# Antibody Fv designs against an ArnR1-like winged helix-turn-helix domain-containing protein

Target, from unclassified Nitrososphaerota: MQAGKLDIVAAILQSCSSPAGSSKKELRSKTNIGIKQLNELLKMMEAKNLISKSAPDSGRDRITLKITERGIKFLVMYDAVKMKYLTASSST

Starting Fv, each chain numbered sequentially: VH: QVQLQQSGPEDVKPGASVKISCKASGYSISSKDYYWNWVKQSPGKGLEWLAHIDHKLLTDYNPSLKSRATLTVDKSSSTVYLELRSLTSEDSSVYYCARGYVPDGYSALDYWGQGTTVTVSS VL: DIVMTQTPSSLPVSLGDQASISCRSSQSLNFNPSLKFLEWYLQKPGQSPKLLIYKASNRASGVPDRFSGSGSGTDFTLKISRVEAEDLGIYYCFQSLGLPGTFGAGTKLELK

Here is the predicted structure of the unmutated complex.
Amino acid sequence: MQAGKLDIVAAILQSCSSPAGSSKKELRSKTNIGIKQLNELLKMMEAKNLISKSAPDSGRDRITLKITERGIKFLVMYDAVKMKYLTASSST
Amino acid sequence: QVQLQQSGPEDVKPGASVKISCKASGYSISSKDYYWNWVKQSPGKGLEWLAHIDHKLLTDYNPSLKSRATLTVDKSSSTVYLELRSLTSEDSSVYYCARGYVPDGYSALDYWGQGTTVTVSS
Amino acid sequence: DIVMTQTPSSLPVSLGDQASISCRSSQSLNFNPSLKFLEWYLQKPGQSPKLLIYKASNRASGVPDRFSGSGSGTDFTLKISRVEAEDLGIYYCFQSLGLPGTFGAGTKLELK
Repeated sequence: MQAGKLDIVAAILQSCSSPAGSSKKELRSKTNIGIKQLNELLKMMEAKNLISKSAPDSGRDRITLKITERGIKFLVMYDAVKMKYLTASSST
Repeated sequence: QVQLQQSGPEDVKPGASVKISCKASGYSISSKDYYWNWVKQSPGKGLEWLAHIDHKLLTDYNPSLKSRATLTVDKSSSTVYLELRSLTSEDSSVYYCARGYVPDGYSALDYWGQGTTVTVSS
Repeated sequence: DIVMTQTPSSLPVSLGDQASISCRSSQSLNFNPSLKFLEWYLQKPGQSPKLLIYKASNRASGVPDRFSGSGSGTDFTLKISRVEAEDLGIYYCFQSLGLPGTFGAGTKLELK
């Protein structure tokens, strides 16, 4: 019953699913949550292998966060539950 | 260059357990780029994905296993193990390990072991 | 589970023929427009399966260009432009988008 938390996790995963991944700055902008809350979520998500850190070759300006296969599975299940039970059907 | 060597054939009785191994050579099993998978092939039947384990030792299992399976890793020997418990004749199959390569969030089973035949007979 | 339906179950050919194998999924395998979780495997007699195609259309290393994969959403096709003897065996499609991943029932490519 933490619908807001799961929705934030899903938003993070969607942002990290782009080919370039996401920076923490982009994630703060997209989720609009405090930095402390974001850092705790990212720590949990990394521990569960939903995201992984990736550094540019020689660049040190920002660490990118990329979705993992487990993160993709989570997002697919999340979307399926929403489509089946929580939103109108999109099928025709 | 990548080699997956599985343990040899097993002949067992119903109700027993087996533990089959898959040794990876030519790279580290701890790499975040790989998932280690097990796939079953029954005689005259197709393929069934069973389970995988990642570099953080997190596992996902096919529900068809009904909690009878455990994946483990010995990092020092680069070996993944599949333990199957409470065996029945329905478990008589060839079991493959396979590497899933995932550096961009997609995985494909790009290298397969030679297979391990398990025969459960009374 | 995502159901994978392969057709045909058996495909008799002569060497040099074109071959086409269909795989349909019970739900879309597109994670996004560029990432499709559909693979093709070939199992030759007495051998382990071998990856042929990943992401619906990408050939795995060492796979000849006579193999091509196509499709999106729920409908996917593997084509072999000129069948050779080494191509005979059982072809499987596989989806890895859902948990569990699931295989099609297979298509046996065999000589007439």

All structures are modelled, and computation alone decides whether a swap strengthens, weakens or maintains binding.

## Candidate 1

Light L97→W with light G98→S, both in CDR-L3, ranks far worse than the starting design. Light L97 rests on target V76, and G98 grazes target K73. The variant cannot be placed reliably on the target; crowding is plausible, but neither swap is tested alone.

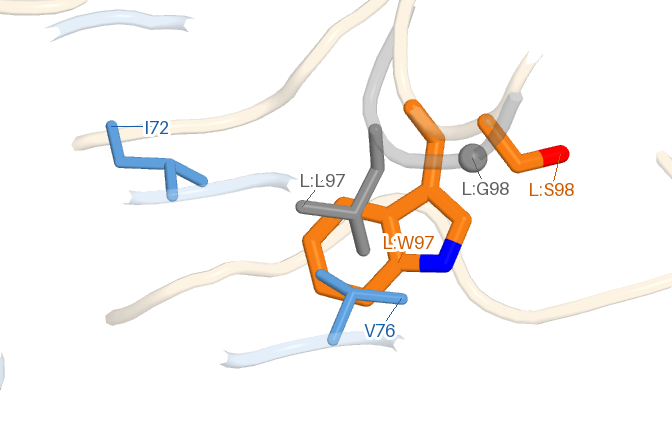
Light L97→W and G98→S near target I72 and V76, with old side chains gray, new ones orange and the target blue. Only one of the repeated predictions is pictured each time, with dashes for its possible hydrogen bonds; only those that persist from model to model count as bonds in the text.

## Candidate 2

Light S96→Y ranks level with the starting design, which remains the incumbent. Tyrosine adds contact with target E69 and K73 to no evident benefit. The hydrogen bond to K73 persists, since it comes from the binder's backbone.

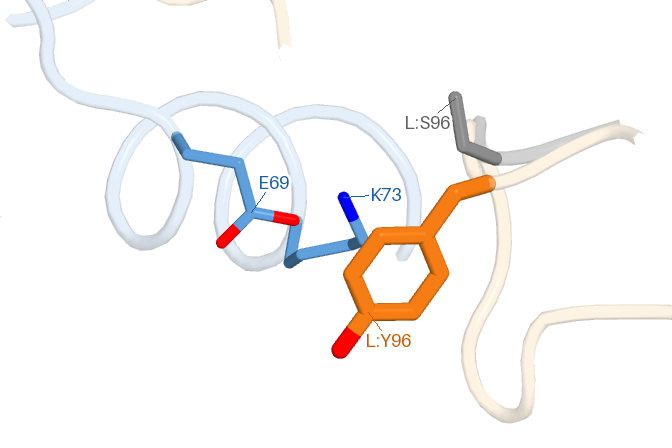
Light S96→Y beside target E69 and K73.

## Candidate 3

Heavy G105→V, in CDR-H3, leaves the ranking unchanged and is not kept. Glycine skims target I67, T68, E69 and I72, while valine settles against the two isoleucines. That hydrophobic match brings no predicted gain.

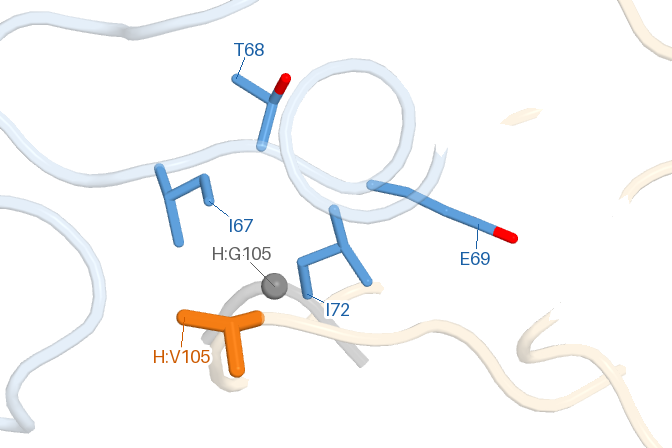
Heavy G105→V with target I67, T68, E69 and I72.

## Candidate 4

Heavy S107→R with light F31→L is strongly disfavored by the calculation. In the incumbent, heavy S107 hydrogen-bonds to target E69, and light F31 in CDR-L1 covers target S17, I72 and L75. No dependable complex emerges, and the two swaps' effects cannot be separated.

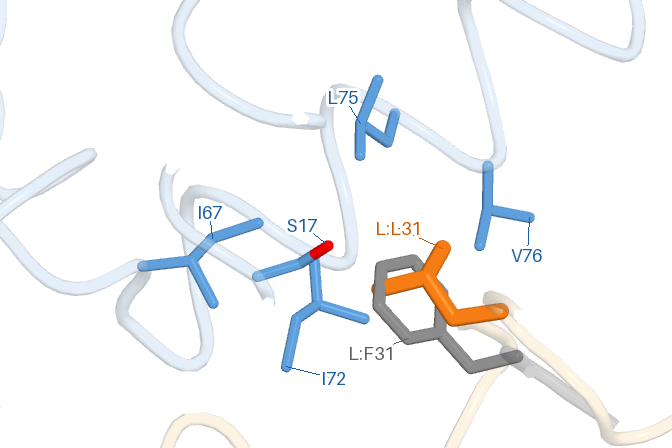
Light F31→L near target S17, I72 and L75.

## Candidate 5

Light F31→D alone ranks far worse, again without a reliable model of the complex. A small, charged side chain replaces the ring lying on target I72 and L75, so this patch probably needs a large nonpolar cover.

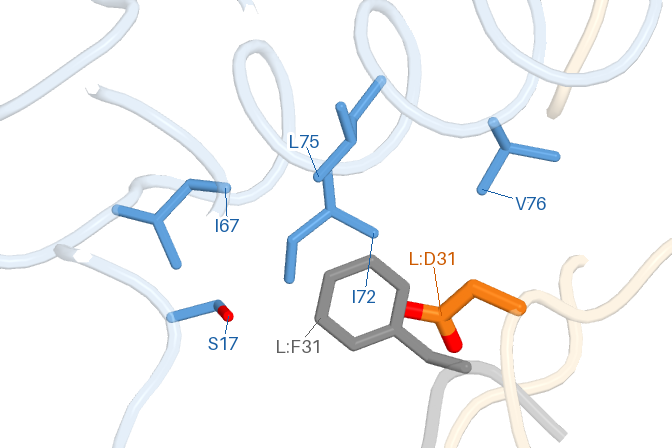
Light F31→D near target S17, I72 and L75.

## Candidate 6

The calculation is indifferent to light L99→I, and the incumbent stays. Both isomers lean on target K73, whose long aliphatic stem can accommodate nonpolar neighbors. Heavy Y35 loses its contact with target E69 at no apparent cost.

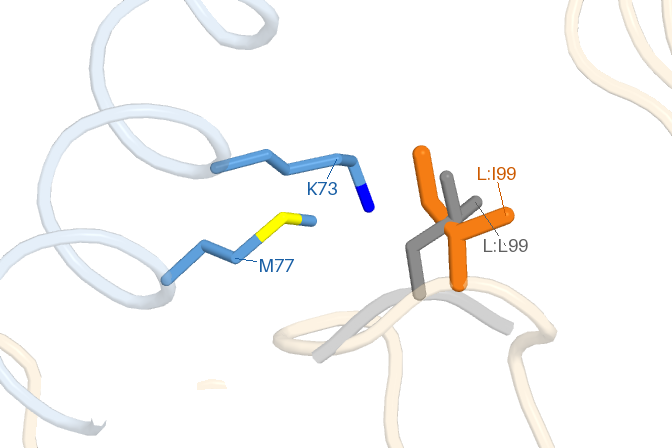
Light L99→I with target K73 and M77.

## Candidate 7

Heavy V102→I, in CDR-H3, ranks about the same and is dropped. Either side chain only brushes target E69, so the added carbon has little to work with.

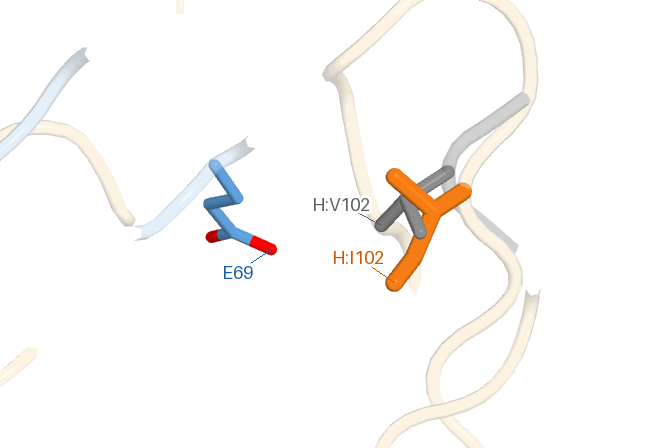
Heavy V102→I beside target E69.

## Candidate 8

Heavy V102→R with heavy S107→R is disfavored. R107 trades serine's hydrogen bond for a salt bridge to target E69, while R102 only skirts target S52 and K66 through E69. Heavy Y35 also slips off target E69 and R70. The charge pairing may not repay the cost of fitting two long side chains.

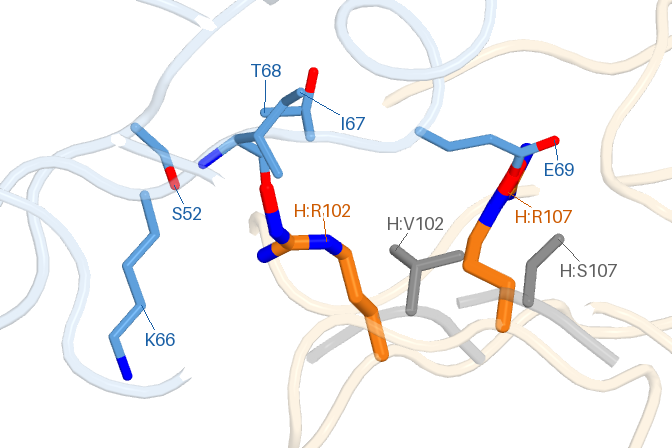
Heavy V102→R and S107→R with target S52 and K66 through E69.

## Candidate 9

Heavy G105→N with light S96→A ranks better and becomes the incumbent. N105 fits against target T68 and I72, which glycine only skimmed, and heavy S107 gains a backbone hydrogen bond to target E69. Light A96 retains the backbone bond to target K73, while heavy Y35 draws back from E69 and R70. A better-seated CDR-H3 could explain the gain, though neither swap is isolated.

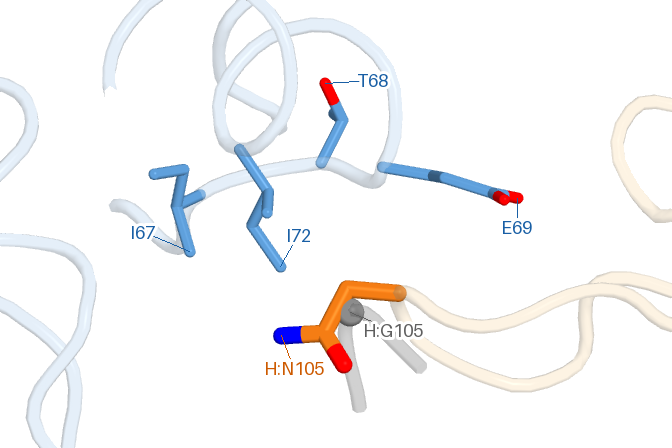
Heavy G105→N with target I67, T68, E69 and I72.

## Candidate 10

Heavy Y106→Q with light L97→I ranks worse than the new incumbent. Heavy 106 stays peripheral, shifting from target E69 to I72, and light I97 reaches target I72 as well as V76. Heavy Y35 regains E69 and R70, but heavy N105 loses target T68. The tyrosine may help shape CDR-H3, although the contacts give no clear cause.

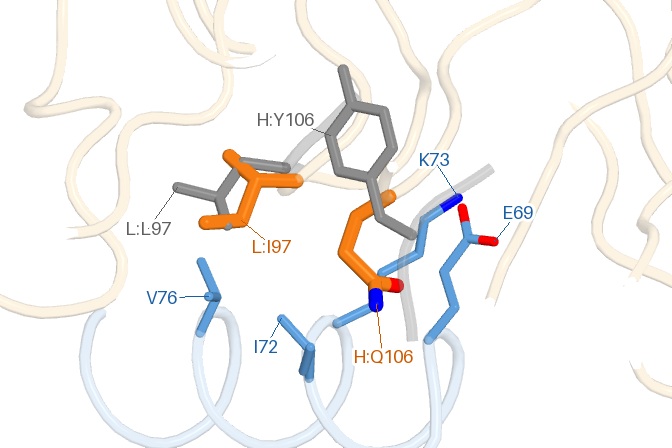
Heavy Y106→Q and light L97→I with target E69, I72, K73 and V76.

## Candidate 11

Heavy Y35→Q in CDR-H1 with heavy D54→N in CDR-H2 is neutral and is not adopted. Position 35 is marginal before and after. N54 gives up aspartate's hydrogen bond to target N49, and heavy K56 moves from N49 to bond with the backbone of target E46, perhaps compensating.

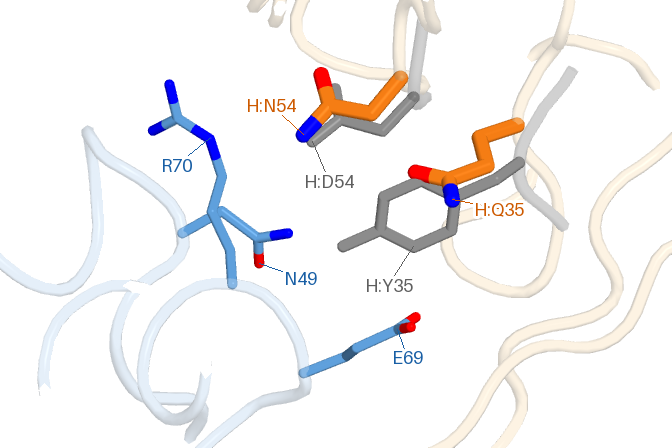
Heavy Y35→Q and D54→N with target N49, E69 and R70.

## Candidate 12

Light G98→W is favored by the calculation and joins the incumbent. Where glycine hardly met target K73, tryptophan lies across target V76 and A80, a turn apart on a helix. Light F31 also gains V76, and light L99 engages K73. The broad ring probably helps by burying nonpolar surface that glycine left open.

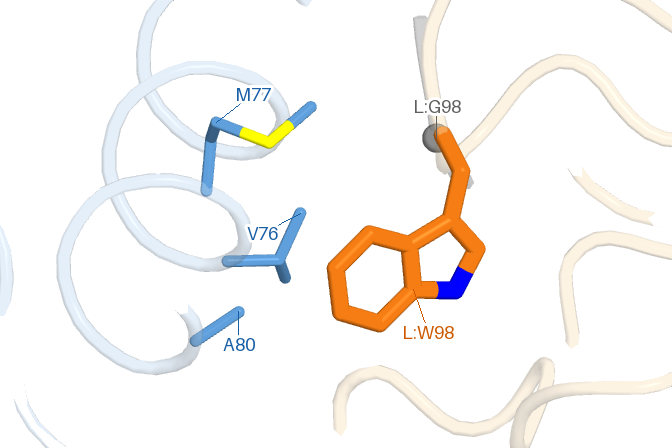
Light G98→W with target V76, M77 and A80.

## Candidate 13

Heavy D54→E with light W98→G ranks worse. Glutamate preserves the hydrogen bond to target N49. Glycine makes a backbone bond to target K73 but uncovers V76 and A80, while light F31 loses V76 and light F37 loses target E69. Given candidate 12, removing the tryptophan is the likelier cause.

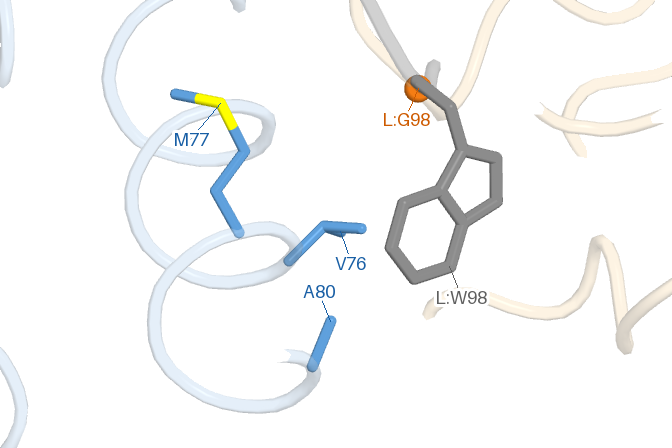
Light W98→G with target V76, M77 and A80.

## Candidate 14

The calculation favors heavy A108→Y with light A96→H, and both are carried forward. Heavy 108, in CDR-H3, has no persistent target contact in either form, and light H96 makes the same backbone bond to target K73. The contacts do not explain the gain; an effect on loop shape is possible.

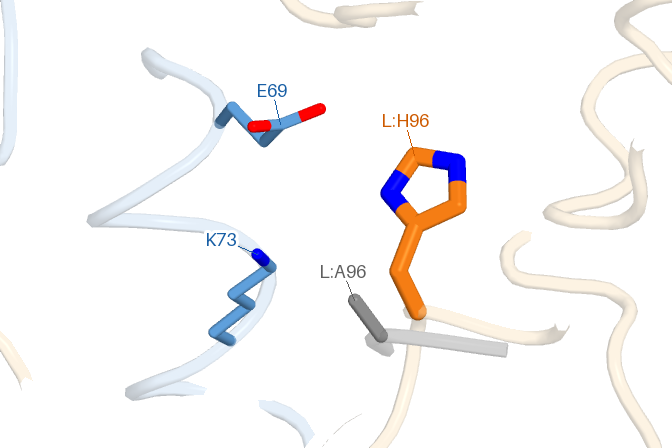
Light A96→H beside target E69 and K73.

## Candidate 15

Heavy N105→W with heavy S107→G ranks far worse. Tryptophan extends beyond target T68 and I72 to S17 and I67. Glycine keeps the backbone bond to target E69 but has no hydroxyl for the side-chain bond. That loss, or strain from the bulky ring, may outweigh the wider coverage.

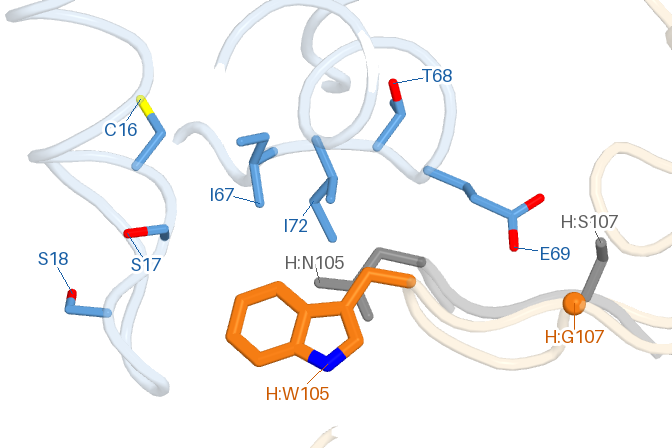
Heavy N105→W and S107→G with target S17, I67, T68, E69 and I72.

## Candidate 16

Heavy N105→S with light F31→M is disfavored. Serine hydrogen-bonds to the backbone of target I67 and touches I67 and T68, but leaves I72. Methionine holds only I72, abandoning target S17, L75 and V76. This fits a need for the ring at light 31, though the serine may contribute.

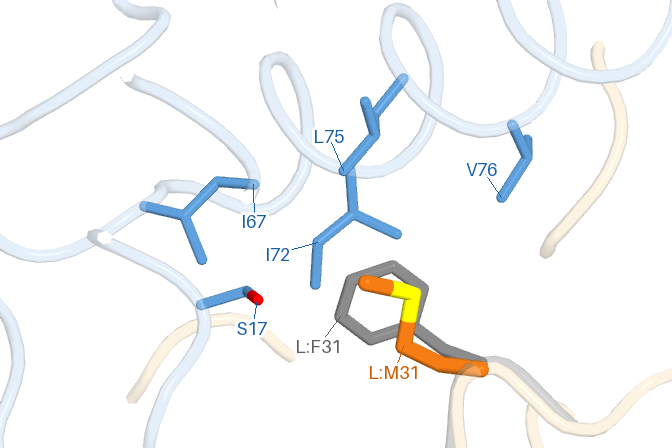
Light F31→M with target S17, I72, L75 and V76.

## Candidate 17

Heavy Y35→H with heavy S107→N ranks below the incumbent. Position 35 remains at the fringe. N107 still hydrogen-bonds to target E69, but the backbone bond disappears, as does light F37's contact with E69. Asparagine may be too large to sit as serine does, though it is not tested alone.

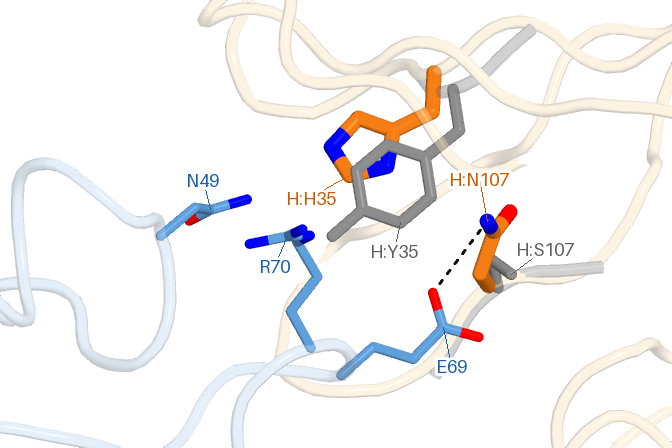
Heavy Y35→H and S107→N with target N49, E69 and R70.

## Candidate 18

Light L97→V ties with the incumbent and is not kept. The shorter side chain still meets target V76, although light F31 loses its own contact there. A modest aliphatic residue seems sufficient.

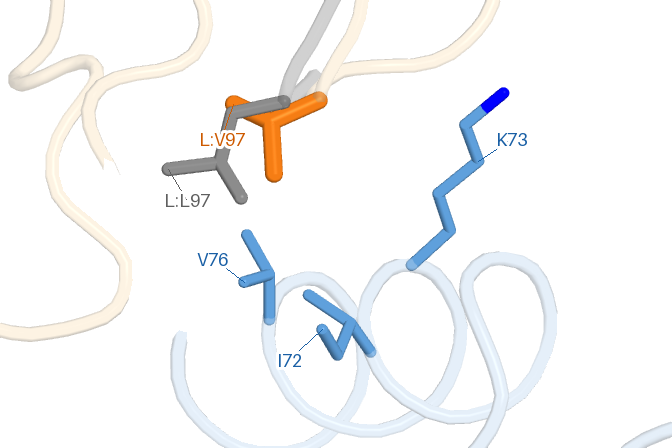
Light L97→V with target I72, K73 and V76.

## Final design

Candidate 14 is the best overall. It carries heavy G105→N and A108→Y with light S96→H and G98→W, ranks far better than the start, and has a confidently predicted interface.

Final sequence: VH: QVQLQQSGPEDVKPGASVKISCKASGYSISSKDYYWNWVKQSPGKGLEWLAHIDHKLLTDYNPSLKSRATLTVDKSSSTVYLELRSLTSEDSSVYYCARGYVPDNYSYLDYWGQGTTVTVSS VL: DIVMTQTPSSLPVSLGDQASISCRSSQSLNFNPSLKFLEWYLQKPGQSPKLLIYKASNRASGVPDRFSGSGSGTDFTLKISRVEAEDLGIYYCFQHLWLPGTFGAGTKLELK

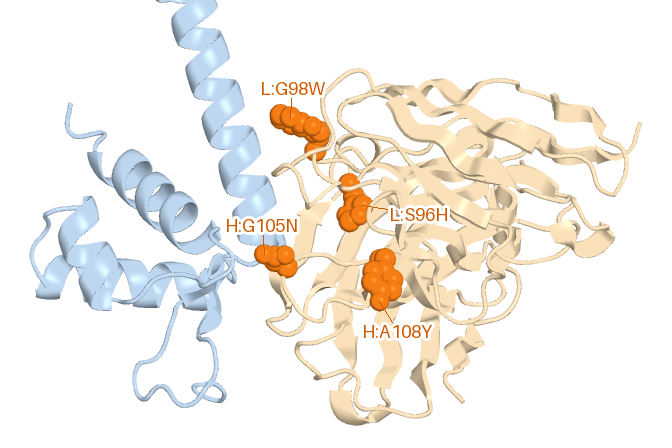
The final complex, with the target pale blue, the binder pale orange and side chains that differ from the start as orange spheres.

## What the target wants

The predictions favor nonpolar cover along the target helix bearing I72, L75, V76, M77 and A80. Light F31 and W98 supply broad rings, supported by light F37 and by leucine or valine at light 97. Light W98 is the only gain traced to a single swap. Light 96 bonds to target K73 through its backbone and accepts varied side chains.

Around target T68 and E69, the calculation prefers compact polar residues, heavy N105 and S107. Heavy Y108 accompanies a gain without a steady contact. In CDR-H2, heavy D60 forms a salt bridge with target R70 and L58 lies against target K48, N49 and R70, though neither is varied. Heavy D54 and K56 meet N49, where some rearrangement appears tolerated.

The clearest thing to avoid is aspartate at light 31. Every candidate that replaces light F31 or heavy S107 ranks worse, as do those with tryptophan at light 97 or heavy 105, although nearly all involve a second swap. Added contact or a new salt bridge does not by itself ensure stronger predicted binding.